# Reading an antibody interface on a tail assembly protein

The target is a tail assembly protein from Alphaproteobacteria, or possibly one domain of it.

Target sequence: MPSLTVCHPAPDGWSTPYVGIPFVDGGRDRAGCDCWGLVHLVYREVIGINLPTYGEISAHDVARVTERIREDSAGAPWLPVTGAPRPFDVLVMRGKPLHVGVMVDAAHVLHVEAATSAVIVPVSRAPQVRWRREGTFRHEALA

The site centres on a helix and the loop that follows it, where charged side chains lie beside hydrophobic ones. The binder is an antibody Fv.

Starting design: VH: QVQLQESGPELVKPGASVKISCKASGYTSDYNSTSWVKQSNGKSLEWIGIILTPVELVNYNQKFKGKATLTVDQASSTAYMQLNSLTSEDSAVYYCVRKDNQDDPGNYWGQGTTLTVSS VL: DIVLTQSPSSIYASLGERVTLTCKASQDIDDYLNWFQQKPGKSPKTLIYRANQLFDGVPSRFSGGGSGQDYSLTISSLEFEDIGIYYCLQDQKLPYTFGGGTRLEIK

The predicted pose of the binder on its target:
Amino acid sequence: MPSLTVCHPAPDGWSTPYVGIPFVDGGRDRAGCDCWGLVHLVYREVIGINLPTYGEISAHDVARVTERIREDSAGAPWLPVTGAPRPFDVLVMRGKPLHVGVMVDAAHVLHVEAATSAVIVPVSRAPQVRWRREGTFRHEALA
Amino acid sequence: QVQLQESGPELVKPGASVKISCKASGYTSDYNSTSWVKQSNGKSLEWIGIILTPVELVNYNQKFKGKATLTVDQASSTAYMQLNSLTSEDSAVYYCVRKDNQDDPGNYWGQGTTLTVSS
Amino acid sequence: DIVLTQSPSSIYASLGERVTLTCKASQDIDDYLNWFQQKPGKSPKTLIYRANQLFDGVPSRFSGGGSGQDYSLTISSLEFEDIGIYYCLQDQKLPYTFGGGTRLEIK
């Protein structure tokens, strides 16, 4: 029998209010976020999931956050995405340091980097993203 | 202020099912979650599961998978929990617990629904 | 599952006394620690969320503290209406879990 559980799409316009949030190292709220902080804020506010901080003591330890996402994908809470991205998937991007963002849809990512504010950009065309993609991960609660 | 009204007490026979409702009033946030909690013997508290709105994803405590089914009617701001194959071990007080994800992240508790399963 | 251990299990205190309850988590829960009160025969009422944030309508004599694994609830000046059982709840990691409770009574 097919599942009766309905796959629920993201609410219309959920991502727009996050555009413009300034980068703040260690930030986890609308006054400012770092890259993981923005993902964490979206998950808490839009979905209602309290993500791990992945090293709350050192907010600039993005490499450690990224490695824990990869390690956790073997056992949860993160599952590697091999098909088209969906809203709320976490995109991991190469860089120094490594970087993360949250997918708005199959083609766009919401992210914030040092010395900027949060933006939504197309993953295939934006120079700051297109050559940096390392992998996409889905939280097990959203699978 | 948010108020949660659960459906009233239930006296049921073993093997039956029951569906408990939890209606929220007093706020309009679409981004919320509802958890369900079992309190046995007036003390022991167990989290059953959570339904996340508006995405309507459900996470169960493994202990309650197959026992509980969580649903929501977003238009009426009403959450539901169905308990199946009832036994005397299911006799307890059941609470709904609602959180607004964005405006007030604290938990609002329903008044509780007493379920008595007896032959 | 994250285990929450509350202590003491019971407190007998006088009106006007300062009372402190503790809740220890088996792992870091990133301040996702909530406190609620249950008076005899009544439903629970939230007091504190995110370790130290006062819930709307809760008297200012209640405060929360701590971080990491170690959290506390303080009542600065005990009042008669504070009789009941106090529970902690972590909502950082599923399944969410509760402490065993601390019973507070007036001498």

Binder residues are marked VH or VL, all others belong to the target, and numbering runs sequentially along each chain. All structures and outcomes here come from computed predictions, with no affinity measured. Each candidate is built on and compared with the baseline, the best design so far.

## 1. VH Q102T

VH Q102, in CDR-H3, rests against target E45. What happens with a shorter, branched threonine?

Prediction: Computed binding goes down sharply, and the binder can no longer be placed reliably. Glutamine's reach may matter in this starting interface, though no contacts are available to confirm it.

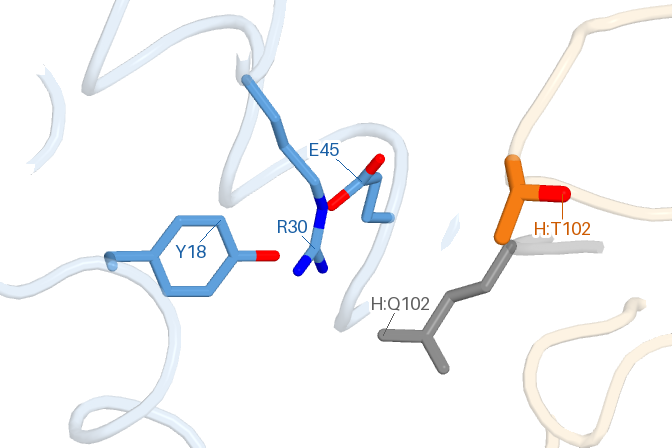
VH Q102T near target Y18, R30 and E45, with the old side chain gray, the new one orange and target residues blue. Throughout, dashed lines are the polar contacts of just the one model drawn; the description keeps to bonds found in a majority of the models.

## 2. VL D91T

VL D91, in CDR-L3, makes a backbone hydrogen bond to target N50. Does its side chain matter?

Prediction: Threonine brings a large predicted loss and leaves the pose uncertain. Aspartate may help hold the loop in a shape that presents its backbone to the target.

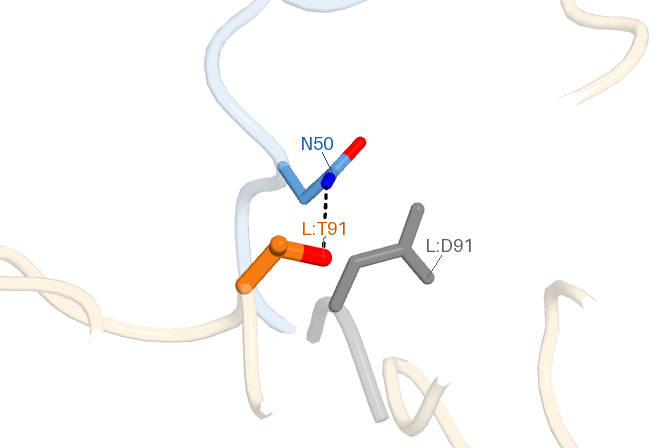
VL D91T beside target N50.

## 3. VH P54L

VH P54, in CDR-H2, lies against target P11. How does leucine compare with the rigid proline ring?

Prediction: The candidate is superior by the score and becomes the baseline. The binder shifts, and leucine meets target W14. VH Y31 gains a hydrogen bond to the W14 backbone and contact with Y18, while VH L52 moves from target I49 to V46. A freer loop with a longer hydrophobic side chain probably allows a better fit.

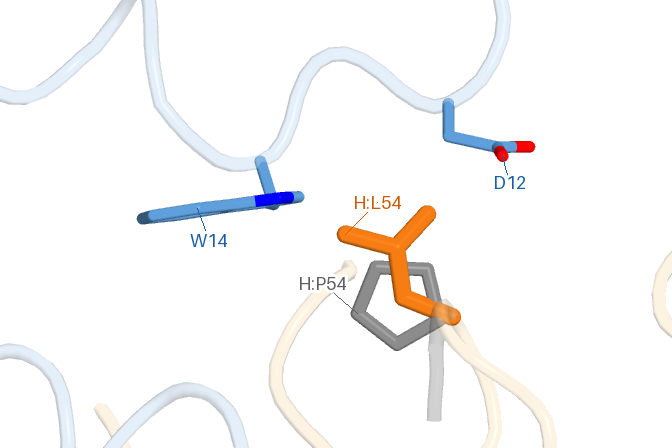
VH P54L near target D12 and W14, with the old binder laid onto the new pose.

## 4. VH E56L and VL Q92L/K93R

VL Q92, in CDR-L3, hydrogen-bonds to the backbone of target N50. Neither VL K93 nor VH E56, in CDR-H2, has a steady partner. What do two leucines and an arginine do?

Prediction: Computed binding goes up, and all three changes enter the baseline. VL L92 settles against target L51 and P52, VL R93 grazes A76 and P77, and VH L56 still lacks a partner.

The pose shifts again: VH L52, V55 and N59 pick up target I49, F88 and A141, respectively, while VH Y31 lets go of W14, Y18 and E45. Broader hydrophobic contact plausibly explains the gain, but no single change can take the credit.

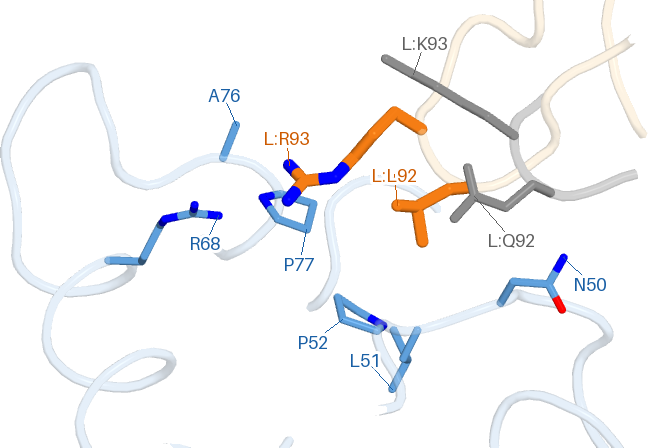
VL Q92L/K93R among target N50, L51, P52, A76 and P77.

## 5. VH L52S

VH L52, in CDR-H2, now touches target I49. What follows if it becomes a small, polar serine?

Prediction: The change is predicted to be beneficial and joins the baseline. Serine sits against target I47, VH V55 reaches V46, and VH Y31 regains E45. VH N101 trades its contacts with I47 and G48 for a backbone hydrogen bond to R44. Less bulk may let the neighbouring loops settle onto the helix.

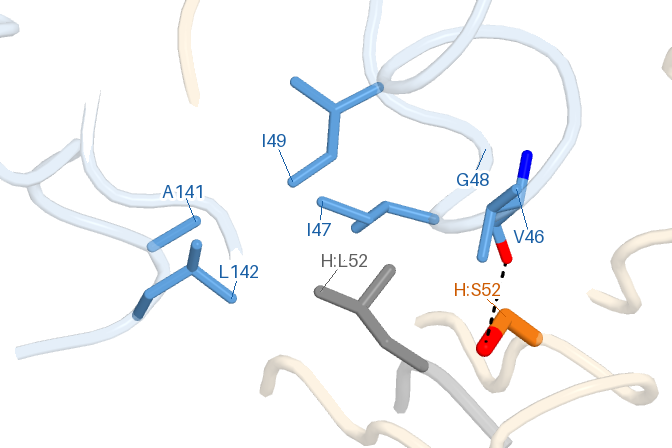
VH L52S beside target V46, I47, G48 and I49.

## 6. VH S33N

VH S33, in CDR-H1, just brushes target I47 and G48. How does the larger asparagine fare?

Prediction: It is far inferior by the score. Asparagine only skims G48, and VL Y32 loses its packing against target L51. Crowding is possible, but these modest differences hardly explain so large a drop.

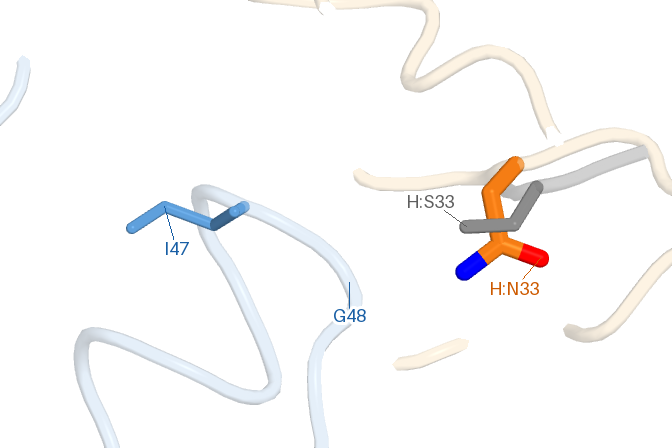
VH S33N next to target I47 and G48.

## 7. VL Y96K

VL Y96, in CDR-L3, lightly touches target G48 and I49. What if a charged lysine replaces the ring?

Prediction: The change is predicted to be neutral, and the baseline stands. Lysine finds no lasting contact, which suggests that tyrosine's light touch contributes little.

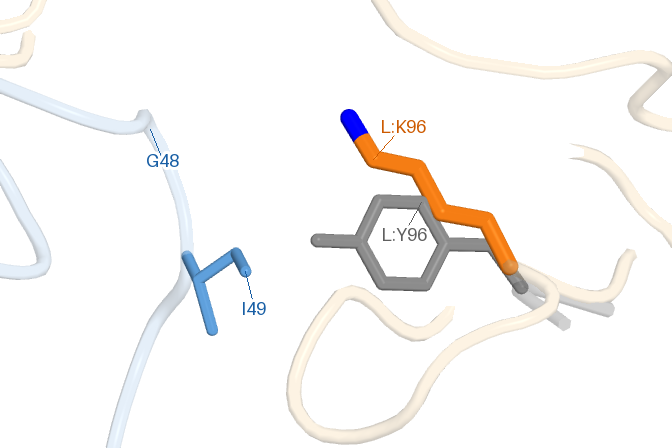
VL Y96K near target G48 and I49.

## 8. VH L57F/V58I/Q102T

In CDR-H2, VH L57 lies on target I47 and F88, while VH V58 has no regular partner. VH Q102 packs against target E45 and hydrogen-bonds to it. What comes of enlarging the first two and shortening the third?

Prediction: Computed binding stays about level, so none is kept. Phenylalanine spans target I47, I49, A141 and L142, isoleucine grazes T5, and threonine touches E45 without the hydrogen bond. VL Y32 loses packing with target L51, and VL D91 a hydrogen bond to N50.

Recall that VH Q102T alone brings a large predicted loss in the starting design. Either its companions compensate here, or the rearranged interface depends less on glutamine.

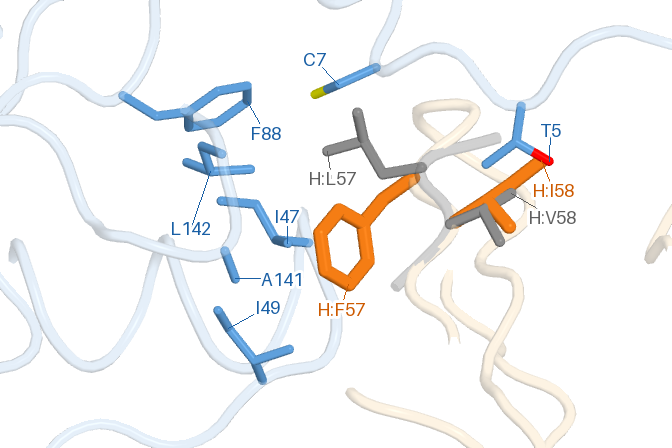
VH L57F/V58I with target T5, I47, I49, F88, A141 and L142.

## 9. VH L54V and VL D30K/R50H

VH L54 now rests on target V46. VL D30, in CDR-L1, hydrogen-bonds to the backbone and side chain of target T53, which VL R50 brushes from CDR-L2. How do valine, a charge reversal and histidine act together?

Prediction: They are predicted to be strongly deleterious, and no dependable pose emerges. Lysine cannot accept hydrogen bonds as aspartate does, making VL D30K a suspect, but its effect is not isolated.

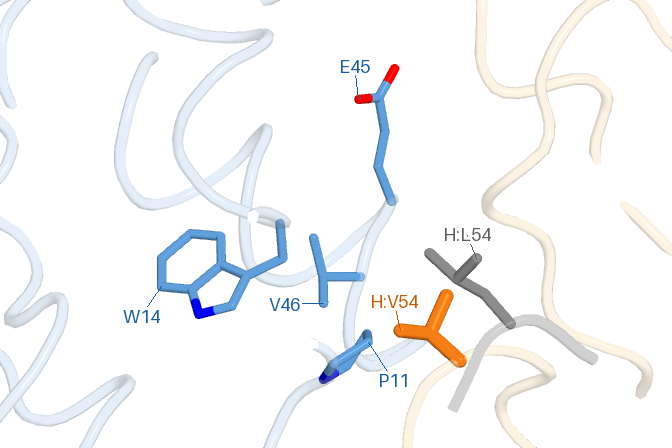
VH L54V with target P11, W14, E45 and V46.

## 10. VH N101S and VL L92V/L94I

VH N101, in CDR-H3, packs against target R44 and E45 and hydrogen-bonds with both. In CDR-L3, VL L92 touches target P52 and VL L94 touches A141. What do these conservative changes bring?

Prediction: The result is a predicted loss. Serine keeps the packing and the bond to R44 but lacks the bond to the E45 backbone. Valine still meets P52, while isoleucine only skims E140 and A141. Reduced reach at several points may add up.

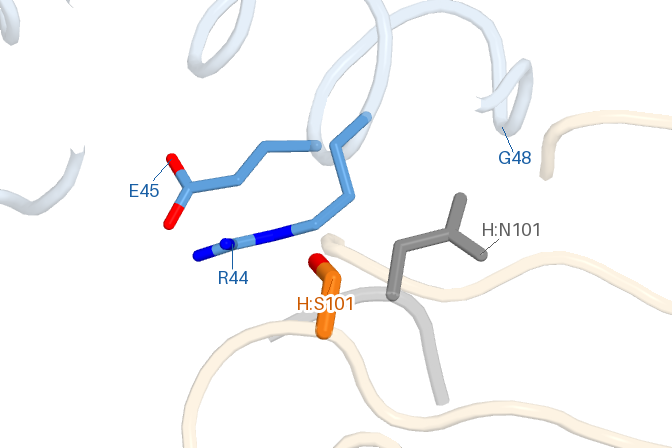
VH N101S beside target R44, E45 and G48.

## 11. VL R93Y

In the current baseline, VL R93 forms a salt bridge with target E140. How does an uncharged aromatic ring compare?

Prediction: The two are about equal by the score, and arginine stays. Tyrosine leans on target P52, and VL D30 and L92 gain packing with T53 and N50, respectively. Meanwhile VL Y32 loses its hold on L51, and VL D91 a hydrogen bond to N50. The gains and losses appear to cancel.

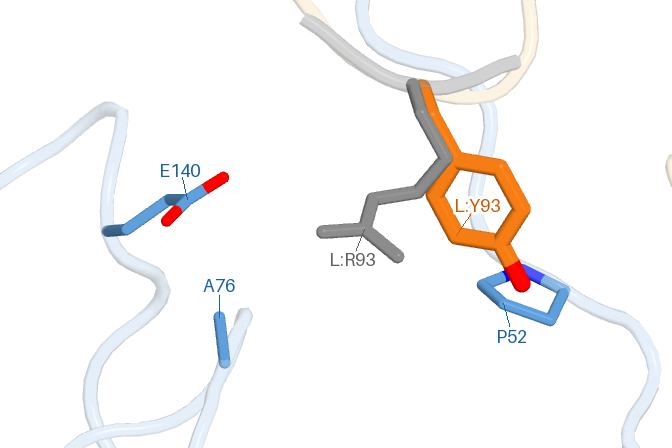
VL R93Y with target P52, A76 and E140.

## 12. VH Y31W/S52D and VL R50K

VH Y31, in CDR-H1, hydrogen-bonds to target R30 and lies against E45. VH S52 touches target I47, and VL R50 grazes T53. What is the net effect of a larger ring, an added acid and a lysine?

Prediction: Computed binding goes down. Tryptophan covers target P17, Y18, E45 and V46 but makes no bond to R30, aspartate remains against I47, and lysine has no stable partner. VH V55 loses V46, and VL Y32 its packing with L51. The missing hydrogen bond, or a charge beside hydrophobic I47, could outweigh the ring's wider contact.

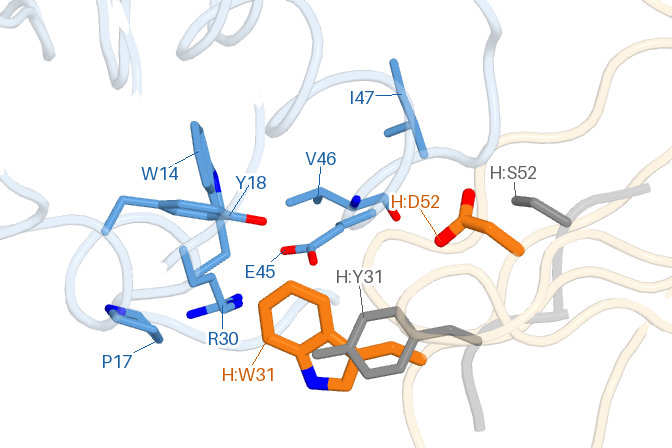
VH Y31W/S52D among target P17, Y18, R30, E45, V46 and I47.

## 13. VH L54I and VL Y32E/L94K

VL Y32, in CDR-L1, lies across target N50 and L51 and hydrogen-bonds to H40 and the L51 backbone. VH L54 contacts target V46, and VL L94 contacts A141. What happens when isoleucine arrives with two new charges?

Prediction: A large predicted loss follows, with no trustworthy placement of the binder. Putting charges where a ring and a leucine pack probably carries a desolvation cost, although isoleucine may contribute too.

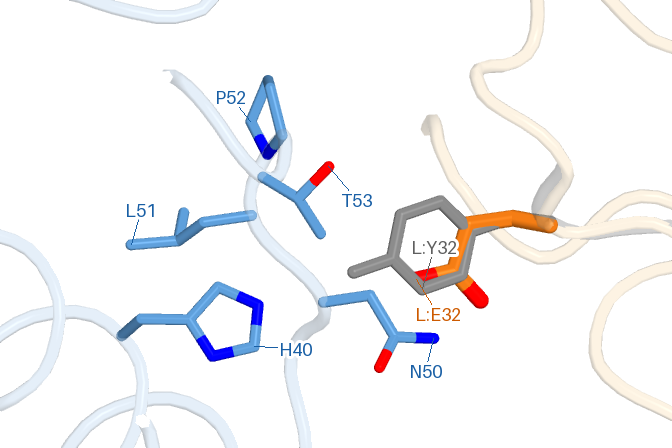
VL Y32E laid onto the earlier design's pose, near target H40, N50, L51, P52 and T53.

## 14. VH Q102H

VH Q102 holds target E45 through packing and a hydrogen bond. What does histidine do in its place?

Prediction: Computed binding is essentially unchanged, so the baseline keeps glutamine. Histidine also hydrogen-bonds to E45, touches target R30 and adds a backbone hydrogen bond to R44. It seems to fill the same donor role, with no clear benefit from the extra contacts.

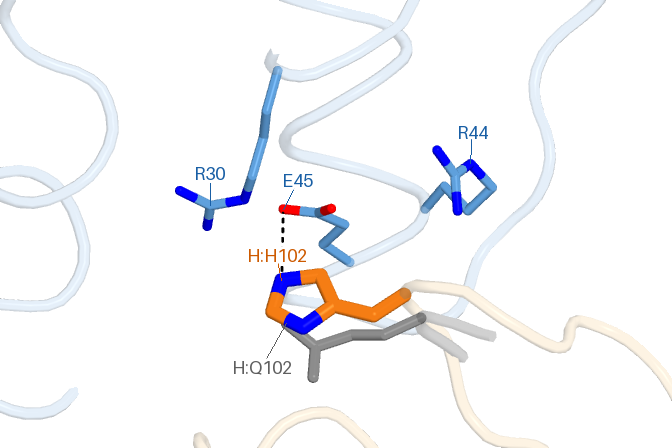
VH Q102H beside target R30, R44 and E45.

## 15. VH N101R

VH N101 nestles against target R44 and E45, hydrogen-bonding with each. How does a long, positive side chain fare here?

Prediction: This candidate is inferior by the score. Arginine forms a salt bridge with E45 but approaches the like charge of target R30 and gives up asparagine's backbone-mediated bonds. VH L54 also loses V46. Repulsion and a poorer fit likely cost more than the salt bridge returns.

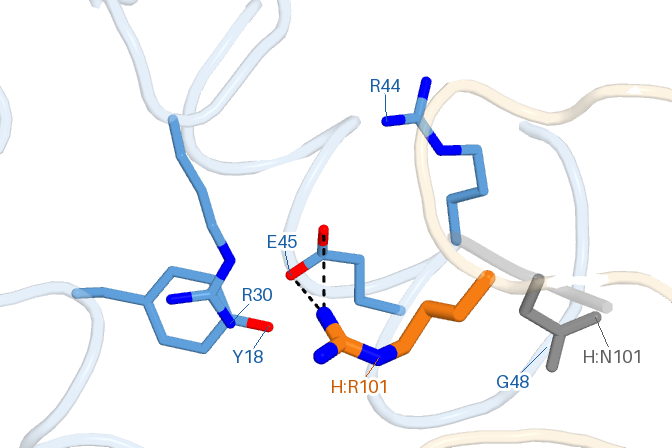
VH N101R among target Y18, R30, R44, E45 and G48.

## 16. VH Y31H/N59F/N101S

VH N59, in CDR-H2, touches target A141 and hydrogen-bonds to its backbone. VH Y31 engages target R30 and E45, and VH N101 engages R44 and E45. What results from changing all three?

Prediction: The combination is predicted to be deleterious. Phenylalanine spreads over target I47, I49, A141 and L142, but histidine scarcely reaches E45, and serine retains only packing with E45. All three positions lose their hydrogen bonds, which the added hydrophobic contact apparently cannot offset.

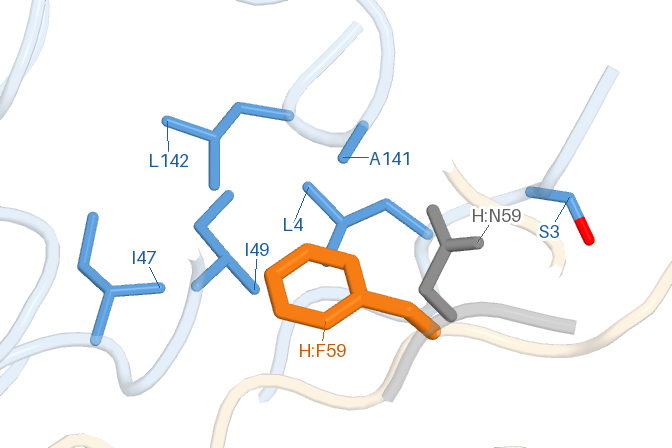
VH N59F with target I47, I49, A141 and L142.

## What this target wants from a binder

The best design is candidate 5, carrying VH L52S/P54L/E56L and VL Q92L/K93R. It is far superior to the start by the score, and its interface is modelled with confidence.

Final design: VH: QVQLQESGPELVKPGASVKISCKASGYTSDYNSTSWVKQSNGKSLEWIGIISTLVLLVNYNQKFKGKATLTVDQASSTAYMQLNSLTSEDSAVYYCVRKDNQDDPGNYWGQGTTLTVSS VL: DIVLTQSPSSIYASLGERVTLTCKASQDIDDYLNWFQQKPGKSPKTLIYRANQLFDGVPSRFSGGGSGQDYSLTISSLEFEDIGIYYCLQDLRLPYTFGGGTRLEIK

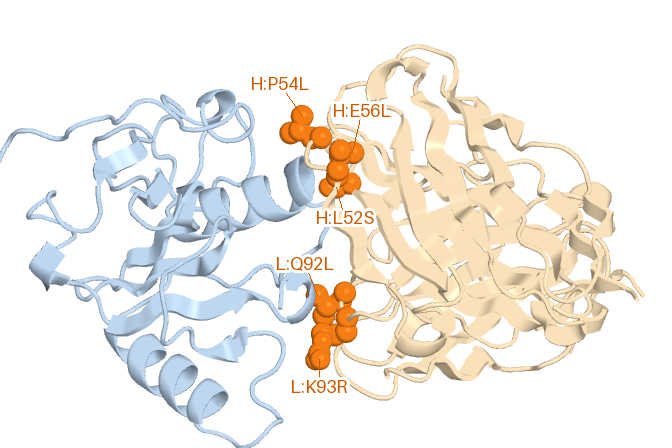
The final complex, with the target pale blue, the binder pale orange and side chains that differ from the start as orange spheres.

The predictions favor hydrophobic side chains at VH 54, 55 and 57 over target V46, I47 and F88, with small serines at VH 33 and 52. Around target R30, R44 and E45, they favor neutral hydrogen-bonding residues: VH Y31, VH N101, and glutamine or histidine at VH 102. VH N59 adds a bond to the target A141 backbone.

Along the target loop from N50 to T53, the favored design uses VL D30, Y32 and D91 for hydrogen bonds and VL L92 for packing, while VL L94 covers A141. VL 93 and 96 each tolerate a very different side chain.

The predictions argue against asparagine at VH 33, arginine at VH 101 and threonine at VL 91. With less certainty, because those changes come in groups, they also discourage reversing the charge at VL 30, adding charges at VH 52, VL 32 or VL 94, and trading well-placed hydrogen bonds for bulk.